# Minibinder design against a Moraxella DUF934 domain-containing protein

Target sequence: MSLTKVYSDARTESVAISEEELAAALTADTTPDEIESAVANAPSSLLFNLADFKDGRVFSLIRHARHKGYTGEIIVAGEFALDQANYFVKSGATAFVVADEQVATLTKTLSDLATGYNGESVNRLPLFS

Starting binder: GELIELTDERLSFLNFFKANRGSVYEKYRDEFRSKVSKETLIAIVEEYREYFDEEELRDLYEIIDKIYSN

The two are predicted to dock like this:
Amino acid sequence: MSLTKVYSDARTESVAISEEELAAALTADTTPDEIESAVANAPSSLLFNLADFKDGRVFSLIRHARHKGYTGEIIVAGEFALDQANYFVKSGATAFVVADEQVATLTKTLSDLATGYNGESVNRLPLFS
Amino acid sequence: GELIELTDERLSFLNFFKANRGSVYEKYRDEFRSKVSKETLIAIVEEYREYFDEEELRDLYEIIDKIYSN
């Protein structure tokens, strides 16, 4: 699958993520204690692989990592709606991995966030109406 | 009192509402409010209030009010 990493400041780069990396990624089932352990190892990045865009546990886990002092990259992959990106960044995410065809829509949403909160981002990306 | 985990499904659903308002919001509100009281949801937000800034807390309470208003 052709994938692109999109940073919260709208920069992009091509990426390949192996099945092993996705299987080892953090998920909505990761416990807060496991987040604390991962943060304590001071990795350069944490990867979250979402199975279901309706599952909001990952937002809380991302906030937990930041609350425990993690300063590295937090990367969101898997099943999420592009219009959720603003709340992922608000929670502490710094980058996303999406299919190439989703890059333009995601970049546009993140460009608005990069210029500051405007309170009007509802319904920008109606991908799951 | 009851200890409420950070990964509690009620807090998870609140995060989902915060992230997805439009038609997805309306689709899931009735199911959620049939399972969770307003008072319980407020208590969960207060348990984890240090994770949110003041603007977010205000927005969360507005969302909670909307979930239970009609």

All structures and binding effects described here are computed; none has been measured.

## Binder helix 1 and its flanking loops

Step 1 combines R10Q and S12D in binder helix 1, and predicted binding is greatly reduced from that of the starting design. R10 has no steady partner, but S12 rests against target G56 and R57 and hydrogen bonds to their backbone. The variant cannot be placed confidently on the target. Aspartate is larger and cannot donate a hydrogen bond as the serine hydroxyl does, so S12D is the likelier cause, though the pair leaves that unproven.

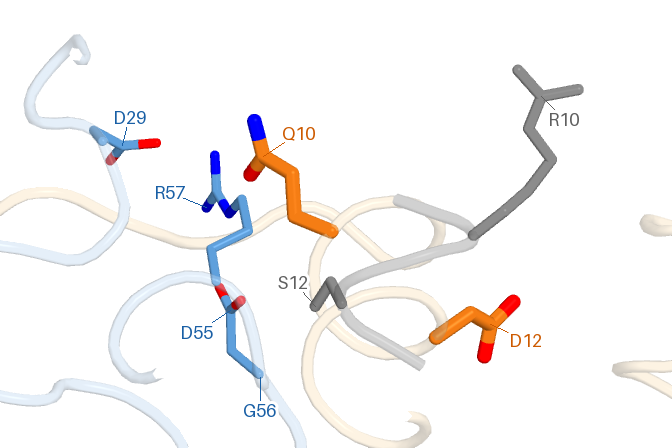
S12D and R10Q laid onto the earlier pose, with old side chains in gray, new ones in orange and target residues, including G56 and R57, in blue. Dashes in these pictures mark polar contacts in a single prediction; a bond that most other predictions lack is treated as absent in the text.

Step 2 makes F16E, which is expected to be a much weaker binder than the start. Binder F16 lies against target F53 and K54, whereas the glutamate variant has no reliable pose. A neighbouring lysine might seem to invite an acid, but this site probably favors a ring that can cover F53 and the hydrocarbon stem of K54.

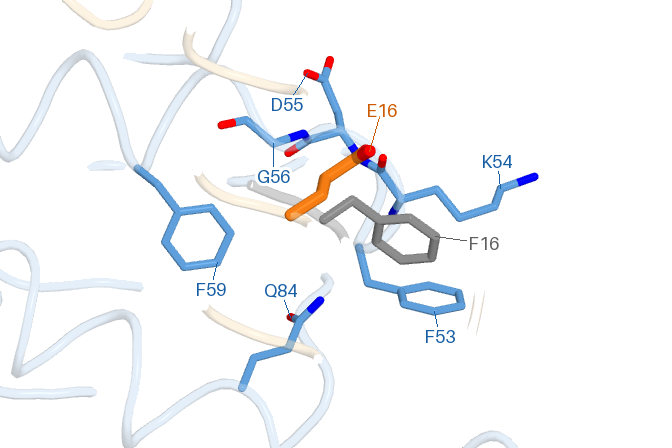
F16E laid onto the earlier pose, near target F53, K54 and F59.

In step 3, L6V with R21Y is inferior by the score. Binder L6 reaches from its loop to target P32, S60 and H64, while binder R21 makes no lasting contact. The variant's placement is uncertain. The shorter valine may fail to span this patch, although the tyrosine could also contribute.

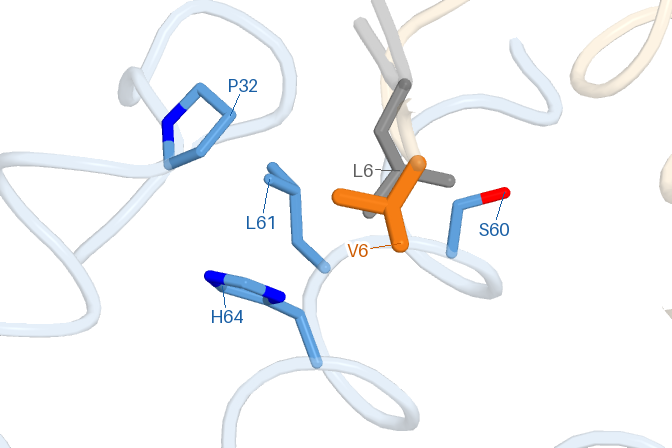
L6V beside target P32, S60, L61 and H64.

Step 4 introduces N15D, and predicted binding is sharply reduced. Binder N15 touches target G56, F59 and Y87, and hydrogen bonds to S60, Y87 and the G56 backbone. No dependable pose emerges with aspartate. It has nearly the same shape, which suggests that the problem is losing the amide donor or burying a negative charge beside F59.

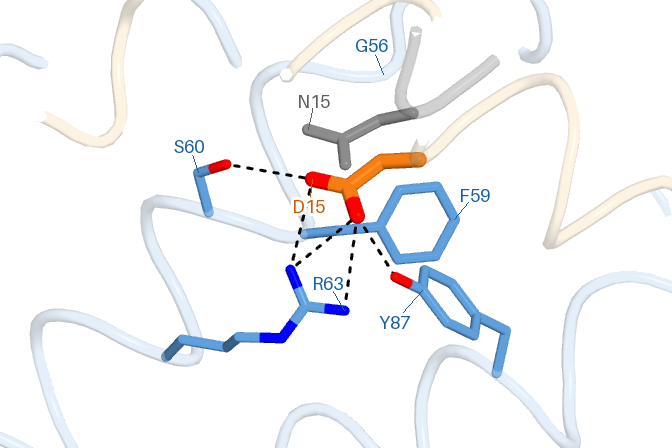
N15D among target G56, F59, S60 and Y87.

## Around target R63 and Y87

Step 5 tries F52Y, and the result is expected to be a much stronger binder than the start. In the loop after binder helix 3, both the old and new rings lean on target R63. Elsewhere, binder N15 loses its hydrogen bond to target Y87. Tyrosine may suit the polar surroundings of an arginine while preserving aromatic packing, but no new contact accounts for the gain. F52Y is carried forward in the running best.

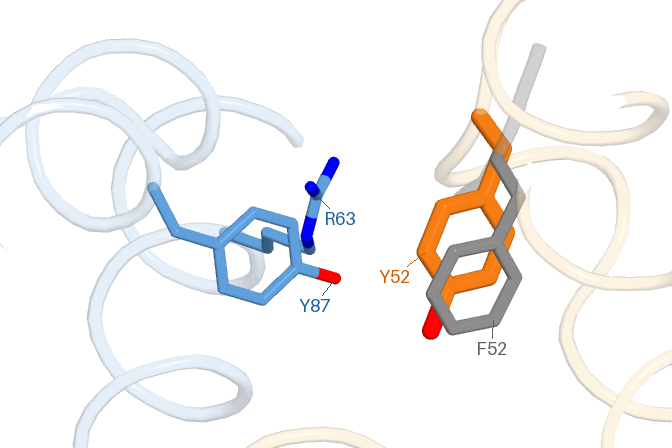
F52Y next to target R63 and Y87.

Step 6 pairs R21F with Y52L and is far inferior to the new running best by the score. Beforehand, binder R21 only grazes target Y117 and binder Y52 lies against target R63; afterwards, the complex is not modelled with confidence. Leucine offers no flat aromatic face to the arginine, a plausible cost that cannot be separated from the effect of R21F.

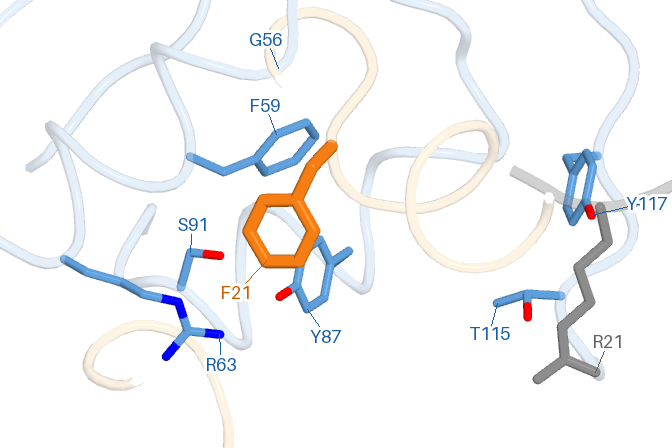
R21F laid onto the earlier pose, with target residues including F59, Y87 and Y117.

With F17V and L60V in step 7, predicted binding is greatly reduced. F17 in binder helix 1 has no persistent target contact, and L60 in binder helix 4 only brushes target Y87, yet the variant lacks a reliable pose. Valine is smaller than either residue and less favorable in helices, so the damage may be to the binder's own fold.

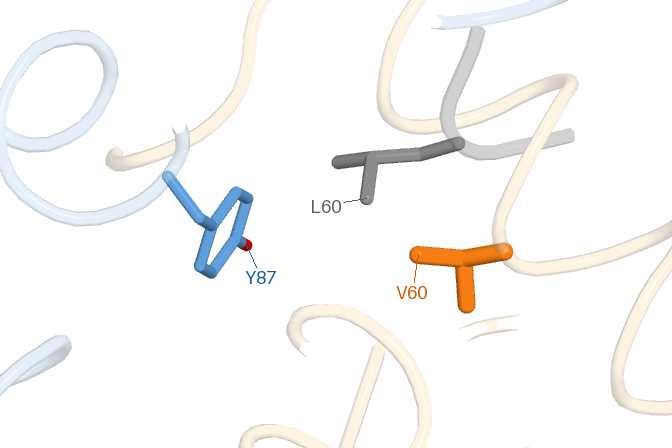
L60V near target Y87.

Step 8 brings F13Y and N15H into helix 1, and predicted binding is improved. Binder position 13 has no steady target contact with either ring. At position 15, histidine keeps the packing with target F59, gives up asparagine's contacts with G56 and S60, and gains packing and a hydrogen bond with Y87. Binder Y51 also loses its backbone hydrogen bond to target R63. A ring that can hydrogen bond seems well matched to F59 and Y87, but neither mutation is tested alone. Both join F52Y in the running best.

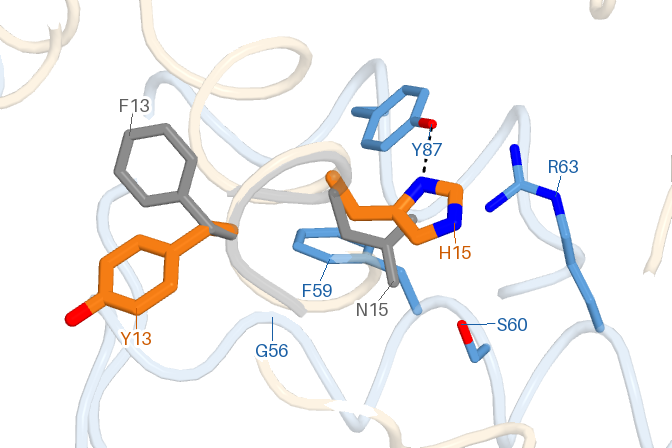
N15H and F13Y, with the old binder laid onto the new pose, near target G56, F59, S60 and Y87.

## Along the target helix from R57 to H67

Step 9 makes L11V in binder helix 1, giving a design expected to be a much weaker binder. Both side chains make only glancing contact with target S60. Binder L6 and Y51 gain backbone hydrogen bonds to target S60 and R63 respectively, and binder H15 gains packing with target G56. The salt bridge from binder E55 to target K90 disappears. These mixed changes do not readily explain so large a drop.

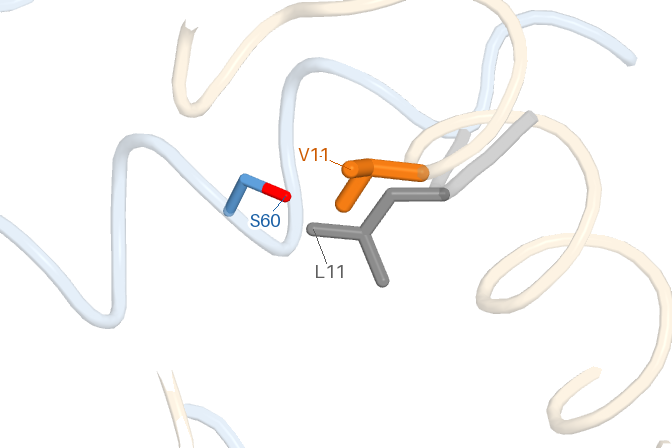
L11V beside target S60.

Step 10, T7S, is far inferior by the score. T7, in the loop before binder helix 1, nestles against target R57 and L61. Serine retains only R57, and the binder shifts on the target. The mutation removes just a methyl group, which probably supplies the hydrophobic contact with L61 and helps seat the loop.

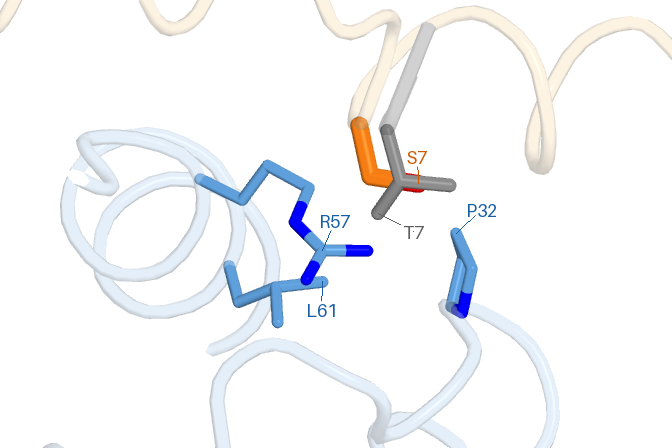
T7S with target P32, R57 and L61.

Step 11 combines K27D and Y51A, and predicted binding is sharply reduced. K27 in binder helix 2 scarcely reaches target L127. Y51 in binder helix 3 spreads across target R63, H64 and H67 and hydrogen bonds to H64. The variant has no trustworthy placement. Losing the tyrosine's broad surface and hydroxyl is the more obvious explanation, though the charge reversal may add to it.

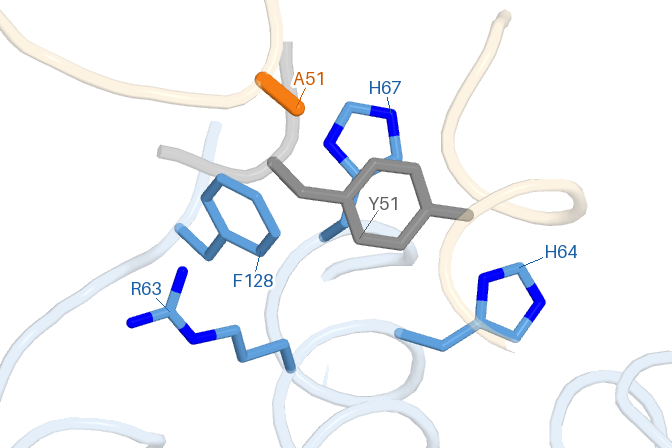
Y51A facing target R63, H64 and H67.

## The binder loop near target D83

The mutation in step 12 is N20W, and predicted binding is reduced. In the running best, binder N20 has no stable contact, while tryptophan reaches target F53 and G119. The added packing brings no net benefit, perhaps because the loop accommodates a bulky ring less easily than asparagine.

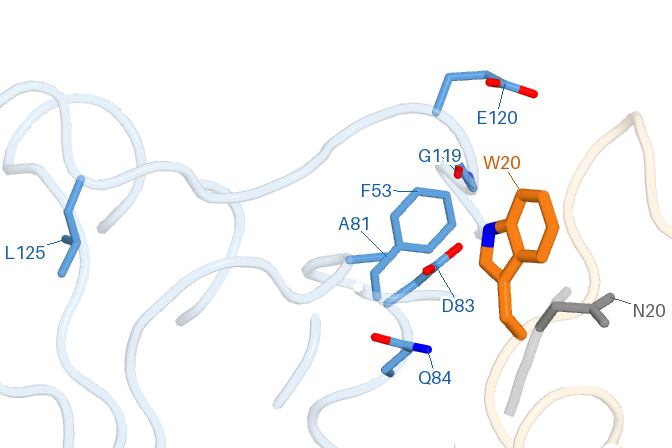
N20W near target F53, Q84 and G119.

Step 13 tests R21H, which is expected to be a much weaker binder. Binder R21 by now rests against target D83, and histidine leaves the pose uncertain. A long, positive side chain plausibly suits this acidic neighbour, although no salt bridge is modelled. The earlier tyrosine and phenylalanine variants fit a preference for arginine, but both carry another mutation and precede the D83 contact.

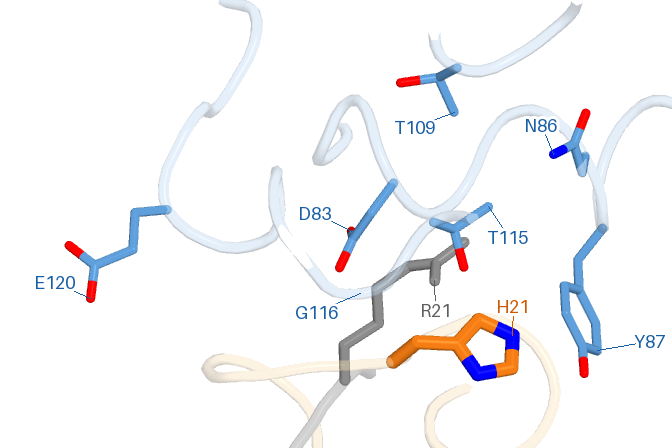
R21H near target D83, N86 and Y87.

## Beside target R57, S60 and L61

In step 14, T7D leaves predicted binding greatly reduced. Threonine's packing with target R57 and L61 gives way to a complex that cannot be modelled reliably. Aspartate could in principle pair with R57, but like serine it lacks the methyl group, and it would bring a charge close to L61.

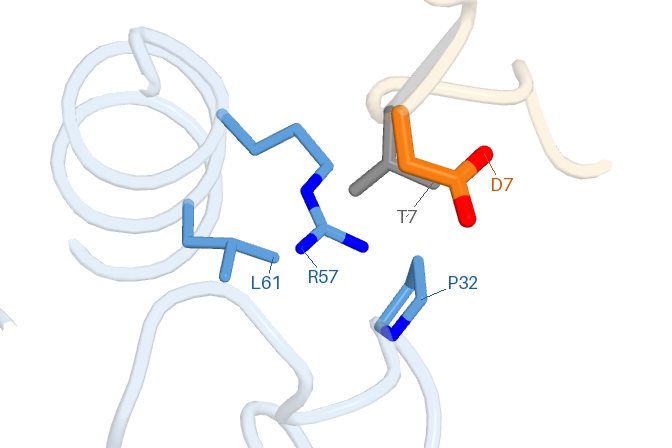
T7D beside target P32, R57 and L61.

Step 15 joins T7K with K18L and is far inferior by the score. In the running best, binder T7 meets target R57 and L61, and K18 in binder helix 1 lies along target Y87. The variant finds no convincing pose. Lysine at position 7 may be too long and repelled by R57, while leucine at 18 may fit Y87 less well; their shares are unknown.

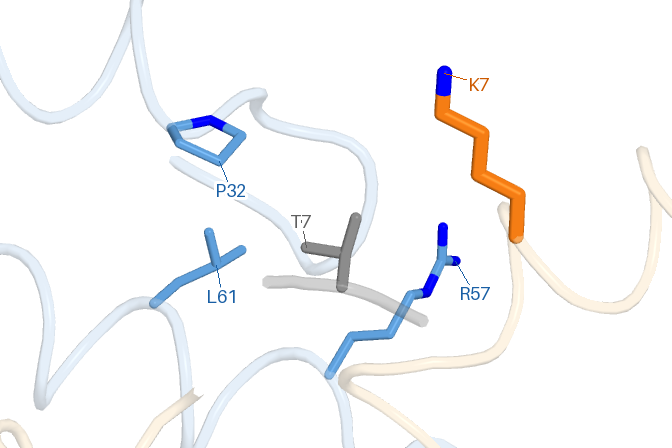
T7K laid onto the earlier pose, with target P32, R57 and L61.

Step 16 makes L11Y, and the design is expected to be a much weaker binder. Tyrosine, like leucine, only skims target S60. Binder L6 gains a backbone hydrogen bond to that serine, and binder H15 gains packing with target G56 and S60, so the contacts do not explain the loss. Since both a smaller and a larger residue fare poorly, leucine may matter for the binder's internal packing.

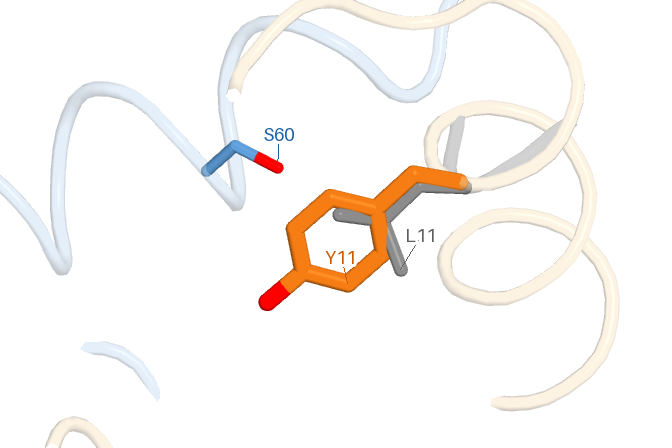
L11Y next to target S60.

## What this target wants from a binder

The best design overall comes from step 8 and carries F13Y, N15H and F52Y. Its interface is modelled with confidence, and it is expected to be a much stronger binder than the start.

Final binder: GELIELTDERLSYLHFFKANRGSVYEKYRDEFRSKVSKETLIAIVEEYREYYDEEELRDLYEIIDKIYSN

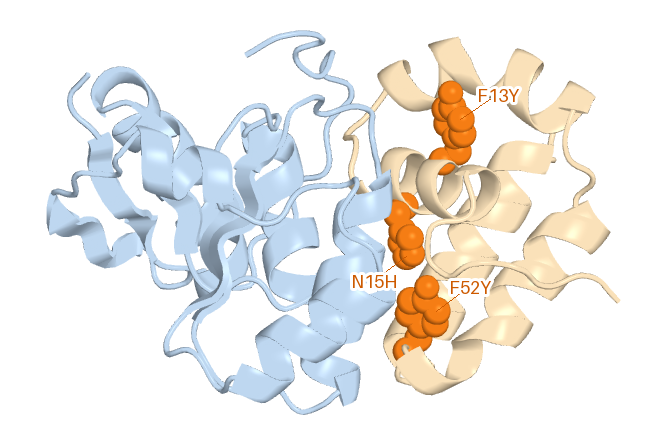
The final complex, with the target in pale blue, the binder in pale orange and the F13Y, N15H and F52Y side chains as orange spheres.

The predictions favor aromatic residues on both sections of the binding face. Binder F16 covers target F53 and K54, and binder H15, favored together with Y13, meets target F59 and Y87. Binder Y51 spans target R63, H64 and H67. Binder Y52 also lies against R63 and is the only gain traced to a single mutation.

Near target G56 to L61, the predictions favor a close fit: threonine with its methyl group at binder position 7, and probably a small hydrogen bond donor at 12 and leucine at 6. They also favor keeping binder R21 beside target D83. Binder E55 and E56 form modelled salt bridges with target K90 and R63 respectively, though neither is tested by mutation.

The predictions disfavor acids at binder positions 7, 15 and 16, even with basic target residues nearby, and tryptophan at 20. They also argue for preserving binder L11 and the F17 and L60 pair, since little contact with the target does not make a residue safe to replace.